The starting design is an antibody Fv that sits with its heavy-chain loops against a helix and a neighboring strand of the target, a DUF1659 domain-containing protein from Limosilactobacillus. Every structure and effect on binding described here comes from computation, not from an experiment.

Target sequence: MQMVRNFKSAKIQLTLTNSEHPKGVKHPFNNIIEDVTNEQVAQFSAAIEMLTAEKCLDTDIIVTSQVAMNN

Starting design: VH: EVQLVESGGGLVQPGRSLRLSCTASGFTGDIFITDWVRQAPGKGLEWVAEIMTFEKIIHTEYAESVKGRFTISRDDSKSIVYLQMNSLRTEDTALYYCTRPGPPGSRDSRGTVFDVWGKGTTVTVSS VL: DIQMTQSPSSVSASVGDRVTITCRASQSVSSKLNWYQQKPGKAPKLLIYKASILQSGVPSRFSGSGSGTDFTLTISSLQPEDFASYFCQQHFSGTSTFGGGTKVEME

Modelled complex:
Amino acid sequence: MQMVRNFKSAKIQLTLTNSEHPKGVKHPFNNIIEDVTNEQVAQFSAAIEMLTAEKCLDTDIIVTSQVAMNN
Amino acid sequence: EVQLVESGGGLVQPGRSLRLSCTASGFTGDIFITDWVRQAPGKGLEWVAEIMTFEKIIHTEYAESVKGRFTISRDDSKSIVYLQMNSLRTEDTALYYCTRPGPPGSRDSRGTVFDVWGKGTTVTVSS
Amino acid sequence: DIQMTQSPSSVSASVGDRVTITCRASQSVSSKLNWYQQKPGKAPKLLIYKASILQSGVPSRFSGSGSGTDFTLTISSLQPEDFASYFCQQHFSGTSTFGGGTKVEME
């Protein structure tokens, strides 16, 4: 009996801070495609910082997979 | 100048499919955000979907009323955003606007402020 | 989904009147609330963002207030060009929803 992980979804969650929210606020980016690299996420965070004039304190990649039994 | 032009609207029967296009010009920057907002005749505004792209990072969101039936996508090489509408229903009848935020450095970091709008394209779903 | 309840659905008013429009969110949206004006046959136009900040070029007779769940758009002295429909929009949690709209029409 063998278990298989099938990709279902991913999201990126940035914790962004500014003077109004010095501890940061989490901002989700849902429905991200599979195969996002750490380099791509770092570049995305930097681009969001430029777009918003905020600082990114933390970045989470959250992946959901379905586990199925191989018959 | 920043402009958005919708196309692809028309008359279709329920259960059929239609693809809308939104062509953007005059935008610069590394992050592209485009939303679809619809307005049924004589009714208010209803947000439909959003796509945000940065390189190969693609983020999408959908209103619950269209989830599973509509797909938003972008052709990066042509700066065109598509809304693929499957399993159309009469309640999908509306004027469909594409819209996006203003230039980079806008004042709100946590949401889409719809500063630029197209003129809309009409979708009629009727038997 | 965050529900936006906008009231009133319509108001009849005269030039010079003070008009107040409210939006209530089903849960807190912090200050992530925008207001739009729409005239017949036209696309919506942004008036106010972050609950209270006027968009460039918007007359100062428009003002917004509130945070959390209760928000207000006020037109301090209605002008002829202000007869239009008005919509609030929340954009807090990565999705967006609009209020049902308020039509401001001549008495």

Numbering runs sequentially along each chain. Binder residues are marked heavy or light, and unmarked residues belong to the target.

Heavy I31, heavy M52, heavy F54 and heavy I57 cover a largely hydrophobic surface around target F29, F44, A47, I48 and L51. Heavy H59, heavy T60 and heavy E61 hydrogen-bond along N30 and N31. In CDR-H3, heavy S109 reaches T52 and E54, while heavy R110 lies against V25 and H27.

Problem: With this design as the baseline, what does heavy S109P do?

Solution: Predicted binding is about the same, and the baseline stays. Serine touches T52 and hydrogen-bonds to E54, whereas proline makes no lasting contact. Those interactions apparently contribute little in this pose.

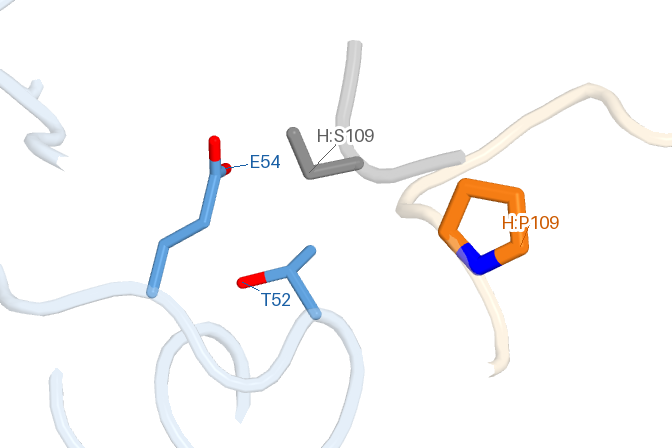
Heavy S109P near T52 and E54, with the old side chain gray, the new one orange and target residues blue. Throughout, dashed lines are the polar contacts of just the one model drawn; the text counts only contacts that most of the models share.

Problem: How does heavy I31M + heavy I58Q + light S93T fare?

Solution: It ranks better and becomes the baseline. In CDR-H1, heavy M31 keeps A47 and I48 and trades L51 for F44, plausibly because methionine is longer and more flexible. Heavy Q58, like the isoleucine before it, only grazes the target. Light T93 in CDR-L3 rests on H27, where serine merely brushed P28. The pose also shifts: heavy G111 gains a backbone hydrogen bond with L51 and light S31 gains one to E20, while heavy S109 loses its bond to E54. No single swap can take the credit.

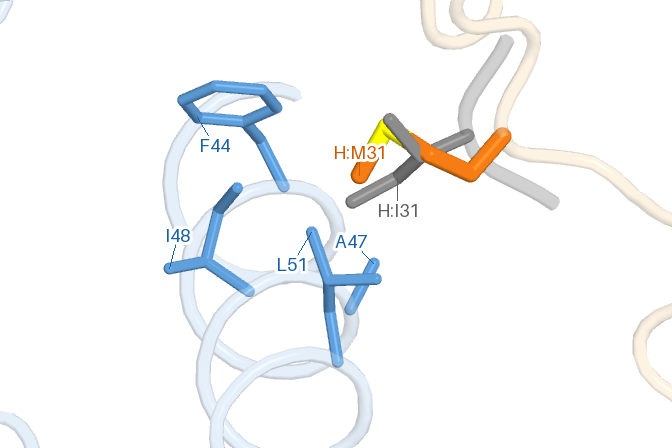
Heavy I31M with target F44, A47, I48 and L51.

Problem: What follows from heavy I57R + heavy S109P + light K32L?

Solution: Predicted binding is far weaker, and the mutant is dropped. It has no reliable pose, so only the old contacts offer clues. Heavy I57 in CDR-H2 sits among I12, V36, Q40 and F44, probably a poor place for a charge. Leucine cannot keep the salt bridge from light K32 to E54. The proline was tolerated earlier, though in a somewhat different pose.

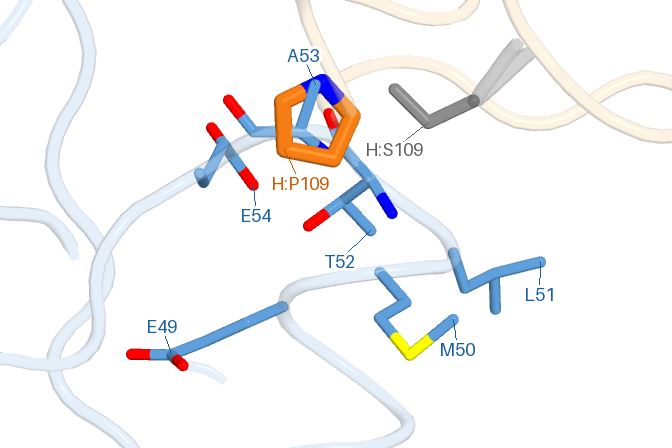
Heavy S109P near target E49 through E54, with the mutant laid onto the baseline's pose.

Problem: What is the effect of heavy K56I, in CDR-H2?

Solution: Predicted affinity rises, and the swap is carried forward. Lysine touches only target I33. Isoleucine also nestles against V36, Q40 and F44, and its backbone hydrogen-bonds with that of I33. Nearby, heavy I57 gains F29 and N30, and heavy Q58 pairs its backbone with N31. A hydrophobic, beta-branched residue likely both fills this patch and favors the extended backbone needed for such pairing.

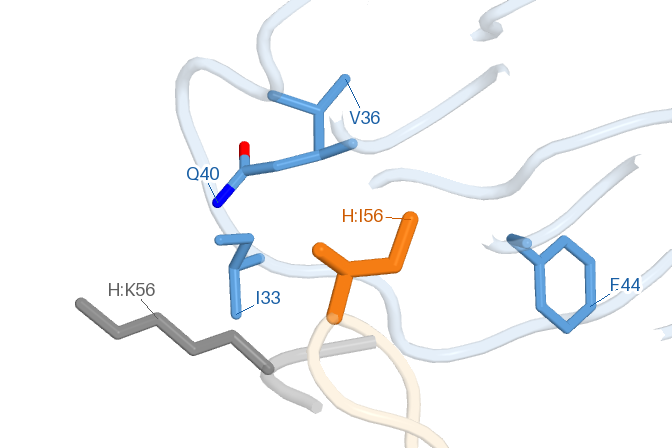
Heavy K56I with target I33, V36, Q40 and F44.

Problem: Where does heavy M52H + heavy H59L + light T93N rank?

Solution: It ranks far worse, leaving the baseline in place. Before the swaps, heavy M52 touches F29 and I48, heavy H59 lies on F29 and bonds to N30, and light T93 bonds to H27. The mutant adopts a different pose in which none of the new residues holds a contact, so the blame is hard to divide.

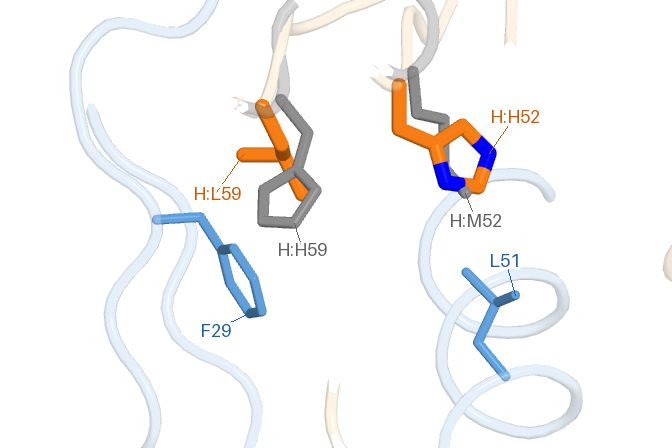
Heavy H59L + heavy M52H near F29 and L51, with the old binder laid onto the new pose.

Problem: And heavy H59L by itself?

Solution: This mutant is expected to be a weaker binder and is set aside. Leucine still touches F29, but it cannot make histidine's hydrogen bonds to N30, which suggests that polarity matters here. Elsewhere, heavy M31 loses its hold on the helix, and new contacts from heavy F54 to L51 and heavy E55 to Q40 do not appear to compensate.

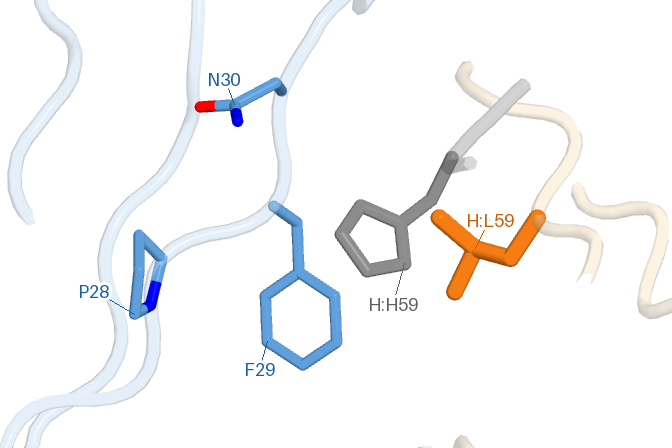
Heavy H59L with target P28, F29 and N30.

Problem: What happens with heavy M52L + heavy F54Y + heavy T112L + light S30F?

Solution: The combination is computed to be favorable and becomes the baseline. Heavy Y54 keeps the ring's contacts with Q43, F44 and A47 and adds a hydrogen bond to the Q43 backbone. In CDR-L1, light F30 exchanges serine's bond to E20 for broad contact with E20, H21 and V25, and light K32 gains a bond to H21. Heavy L112 rests on L51 as threonine did, while heavy L52 sits more loosely than methionine. The aromatic swaps are plausible contributors, but neither is tested alone.

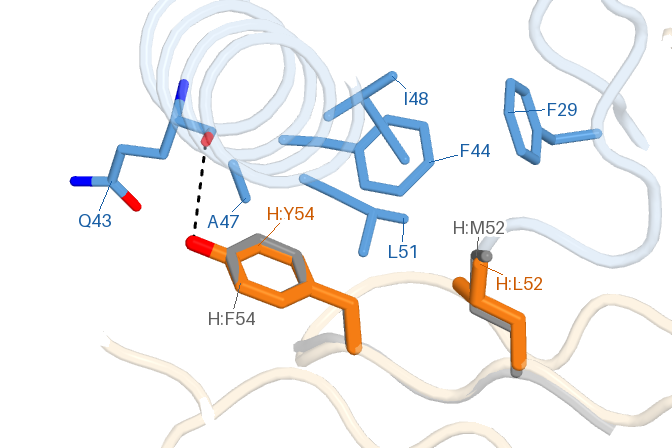
Heavy F54Y + heavy M52L with target F29, Q43, F44, A47, I48 and L51.

Problem: How does heavy M31F + heavy I56L + heavy H59D + light S31M compare?

Solution: Predicted affinity falls sharply, and nothing is kept. Heavy L56 touches only target I33, giving up V36, Q40, F44 and the backbone bond, and heavy Q58 comes unpaired from N31. Heavy D59 retains only part of histidine's bonding to N30, and light M31 touches E20 without bonding to it. Heavy F31 adds contact with L51, apparently too little to offset the losses.

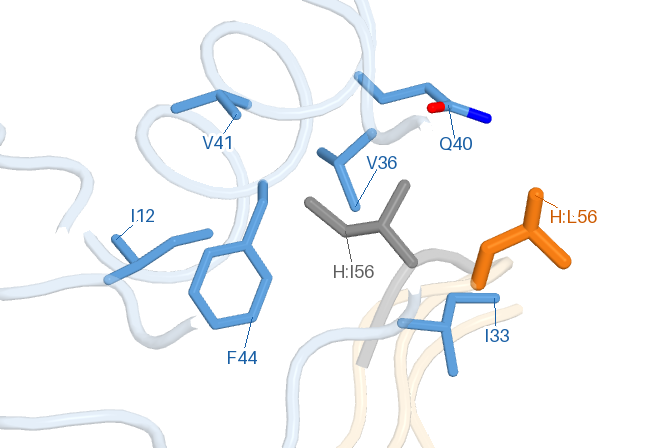
Heavy I56L with target I12, I33, V36, Q40, V41 and F44.

Problem: What about heavy M31D + heavy I56L + heavy I57L?

Solution: This mutant ranks far worse and is discarded. Heavy D31 loses methionine's contacts with F44, A47 and I48, as one might expect of a charge facing a hydrophobic helix. Heavy L56 only skims the target. Heavy L57 reaches V36 and Q40 but leaves F29 and N30, and the bonds from heavy Q58 to N31 disappear.

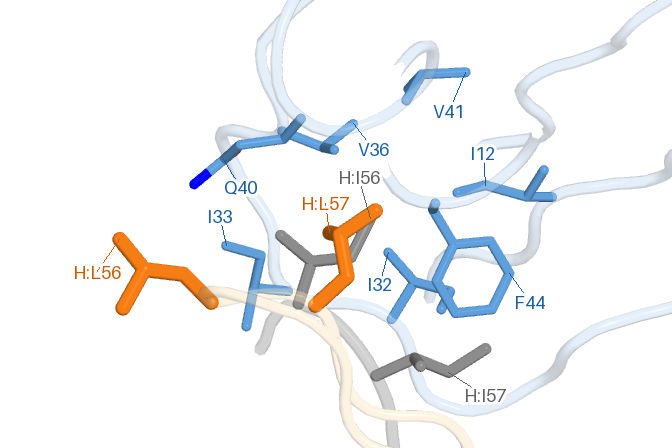
Heavy I57L + heavy I56L with target I12, I32, I33, V36, Q40 and F44.

Problem: How does the design respond to heavy I57L + heavy S109I + heavy R110N + light K32N?

Solution: Predicted binding is weaker, so the baseline holds. Heavy L57 lets go of F29 and N30, and light N32 loses lysine's links to H21 and E54. CDR-H3 rearranges: heavy I109 leaves M50 and L51 to lie against H27 and F29, and heavy N110 bonds to E54, but heavy G111 and heavy L112 lose their interactions with L51. The new contacts seem not to repay what they displace.

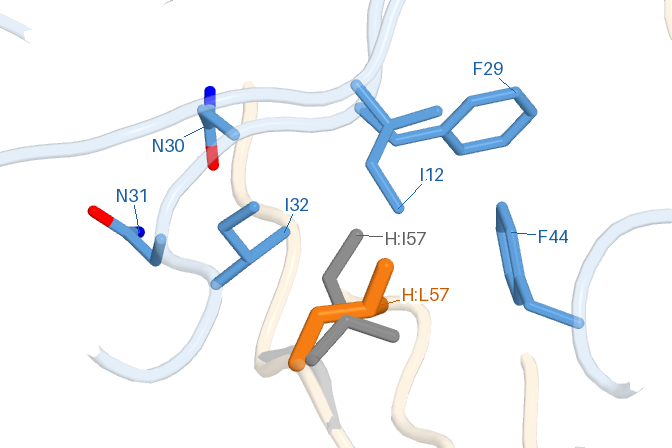
Heavy I57L with target I12, F29, N30, N31, I32 and F44.

Problem: What does heavy I56L do on its own?

Solution: The swap is computed to be unfavorable and is not adopted. Leucine keeps target I33 but loses the backbone bond along with V36, Q40 and F44, and heavy I57 slips off F29 and N30. Since leucine and isoleucine are isomers, the position of the branch probably matters beyond hydrophobicity. This may explain part of the larger drops in the earlier mutants carrying this swap.

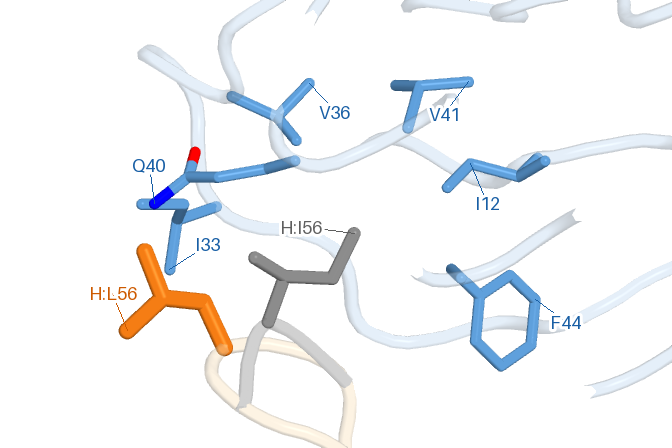
Heavy I56L beside target I12, I33, V36, Q40, V41 and F44.

Problem: How does heavy L112Y, in CDR-H3, turn out?

Solution: It ranks about level with the baseline, which keeps its leucine. Both side chains rest on L51, and light K50 gains a hydrogen bond to the T52 backbone. There seems to be room for a ring here, but no clear reward.

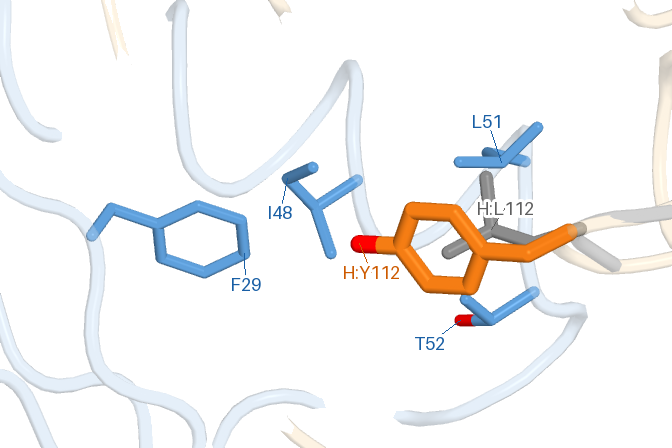
Heavy L112Y with target F29, I48, L51 and T52.

Problem: What comes of heavy I56G + heavy Q58I + light F30S?

Solution: The mutant is expected to be a far weaker binder and is rejected. Its placement is too uncertain for new contacts to be read. Glycine removes the side chain that covered I33, V36, Q40 and F44, and serine removes the ring lying on H21 and V25. The backbone pairing of heavy Q58 with N31 may suffer too.

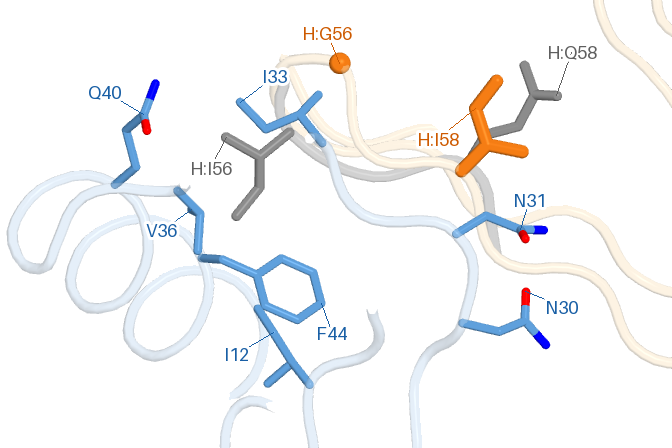
Heavy I56G + heavy Q58I near target N30, N31, I33, V36, Q40 and F44, with the mutant laid onto the baseline's pose.

Problem: What is the result of light S31E?

Solution: Predicted affinity hardly moves, and serine stays. Glutamate gives up serine's hydrogen bonds to E20 for one to N18, and it sits near the like charges of E20 and E54. Gains and costs may cancel, though the contacts do not settle this.

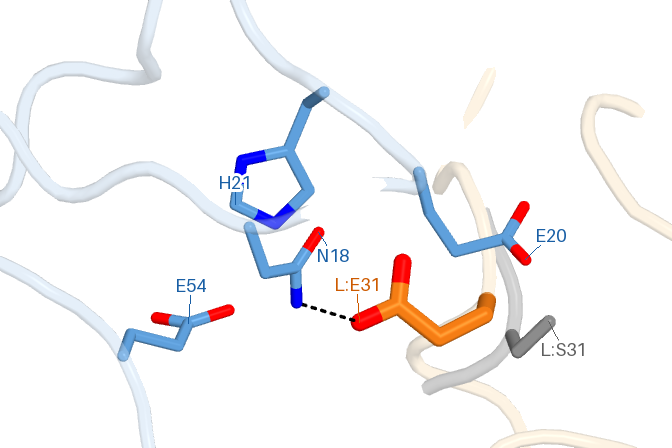
Light S31E with target N18, E20, H21 and E54.

Problem: Where does heavy Q58I + heavy R107D + light F30S + light T93S land?

Solution: It ranks far worse and is not retained. Heavy I58 loses the backbone pairing with N31, and heavy I56 loses its own with target I33. Light S30 bonds to E20 but no longer covers H21 and V25, while light S93 leaves H27 for the K26 backbone. Heavy D107 makes no lasting contact, where arginine only brushed M50. The lost pairing and ring are likely causes, though neither is isolated.

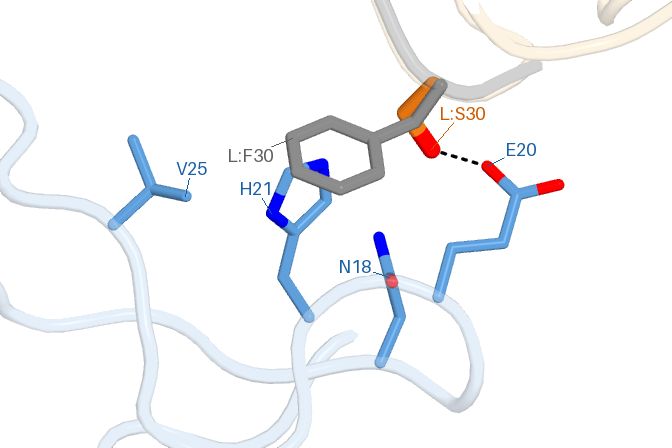
Light F30S with target N18, E20, H21 and V25.

The best design overall carries heavy I31M + heavy M52L + heavy F54Y + heavy K56I + heavy I58Q + heavy T112L + light S30F + light S93T. It ranks far better than the start, and its interface is predicted with confidence.

Final design: VH: EVQLVESGGGLVQPGRSLRLSCTASGFTGDMFITDWVRQAPGKGLEWVAEILTYEIIQHTEYAESVKGRFTISRDDSKSIVYLQMNSLRTEDTALYYCTRPGPPGSRDSRGLVFDVWGKGTTVTVSS VL: DIQMTQSPSSVSASVGDRVTITCRASQSVFSKLNWYQQKPGKAPKLLIYKASILQSGVPSRFSGSGSGTDFTLTISSLQPEDFASYFCQQHFTGTSTFGGGTKVEME

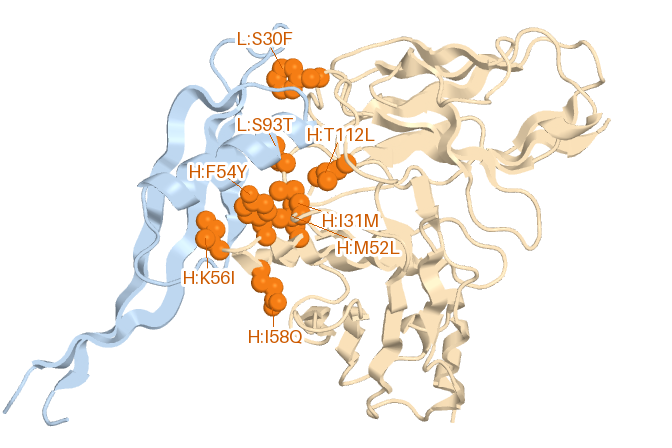
The final complex, with the target pale blue, the binder pale orange and side chains that differ from the start as orange spheres.

The predictions favor a CDR-H2 that pairs its backbone with target N31 and I33 while covering the hydrophobic surface around F44. Single swaps give the firmest lessons: heavy position 56 prefers beta-branched isoleucine to lysine or leucine, and heavy position 59 prefers histidine, which bonds to N30, to leucine.

Combined swaps suggest keeping heavy I57 and heavy Q58, with hydrophobic heavy M31 and aromatic heavy Y54 on the helix. They also point to a ring at light position 30 over H21 and V25, and to positive light K32 beside E54. Heavy position 112 accepts leucine or tyrosine against L51, and light position 31 accepts serine or glutamate. The changes to avoid, by these predictions, are charges at heavy positions 31 and 57, removal of the light-chain ring or salt bridge, and any swap that loosens the CDR-H2 backbone pairing, however conservative it looks.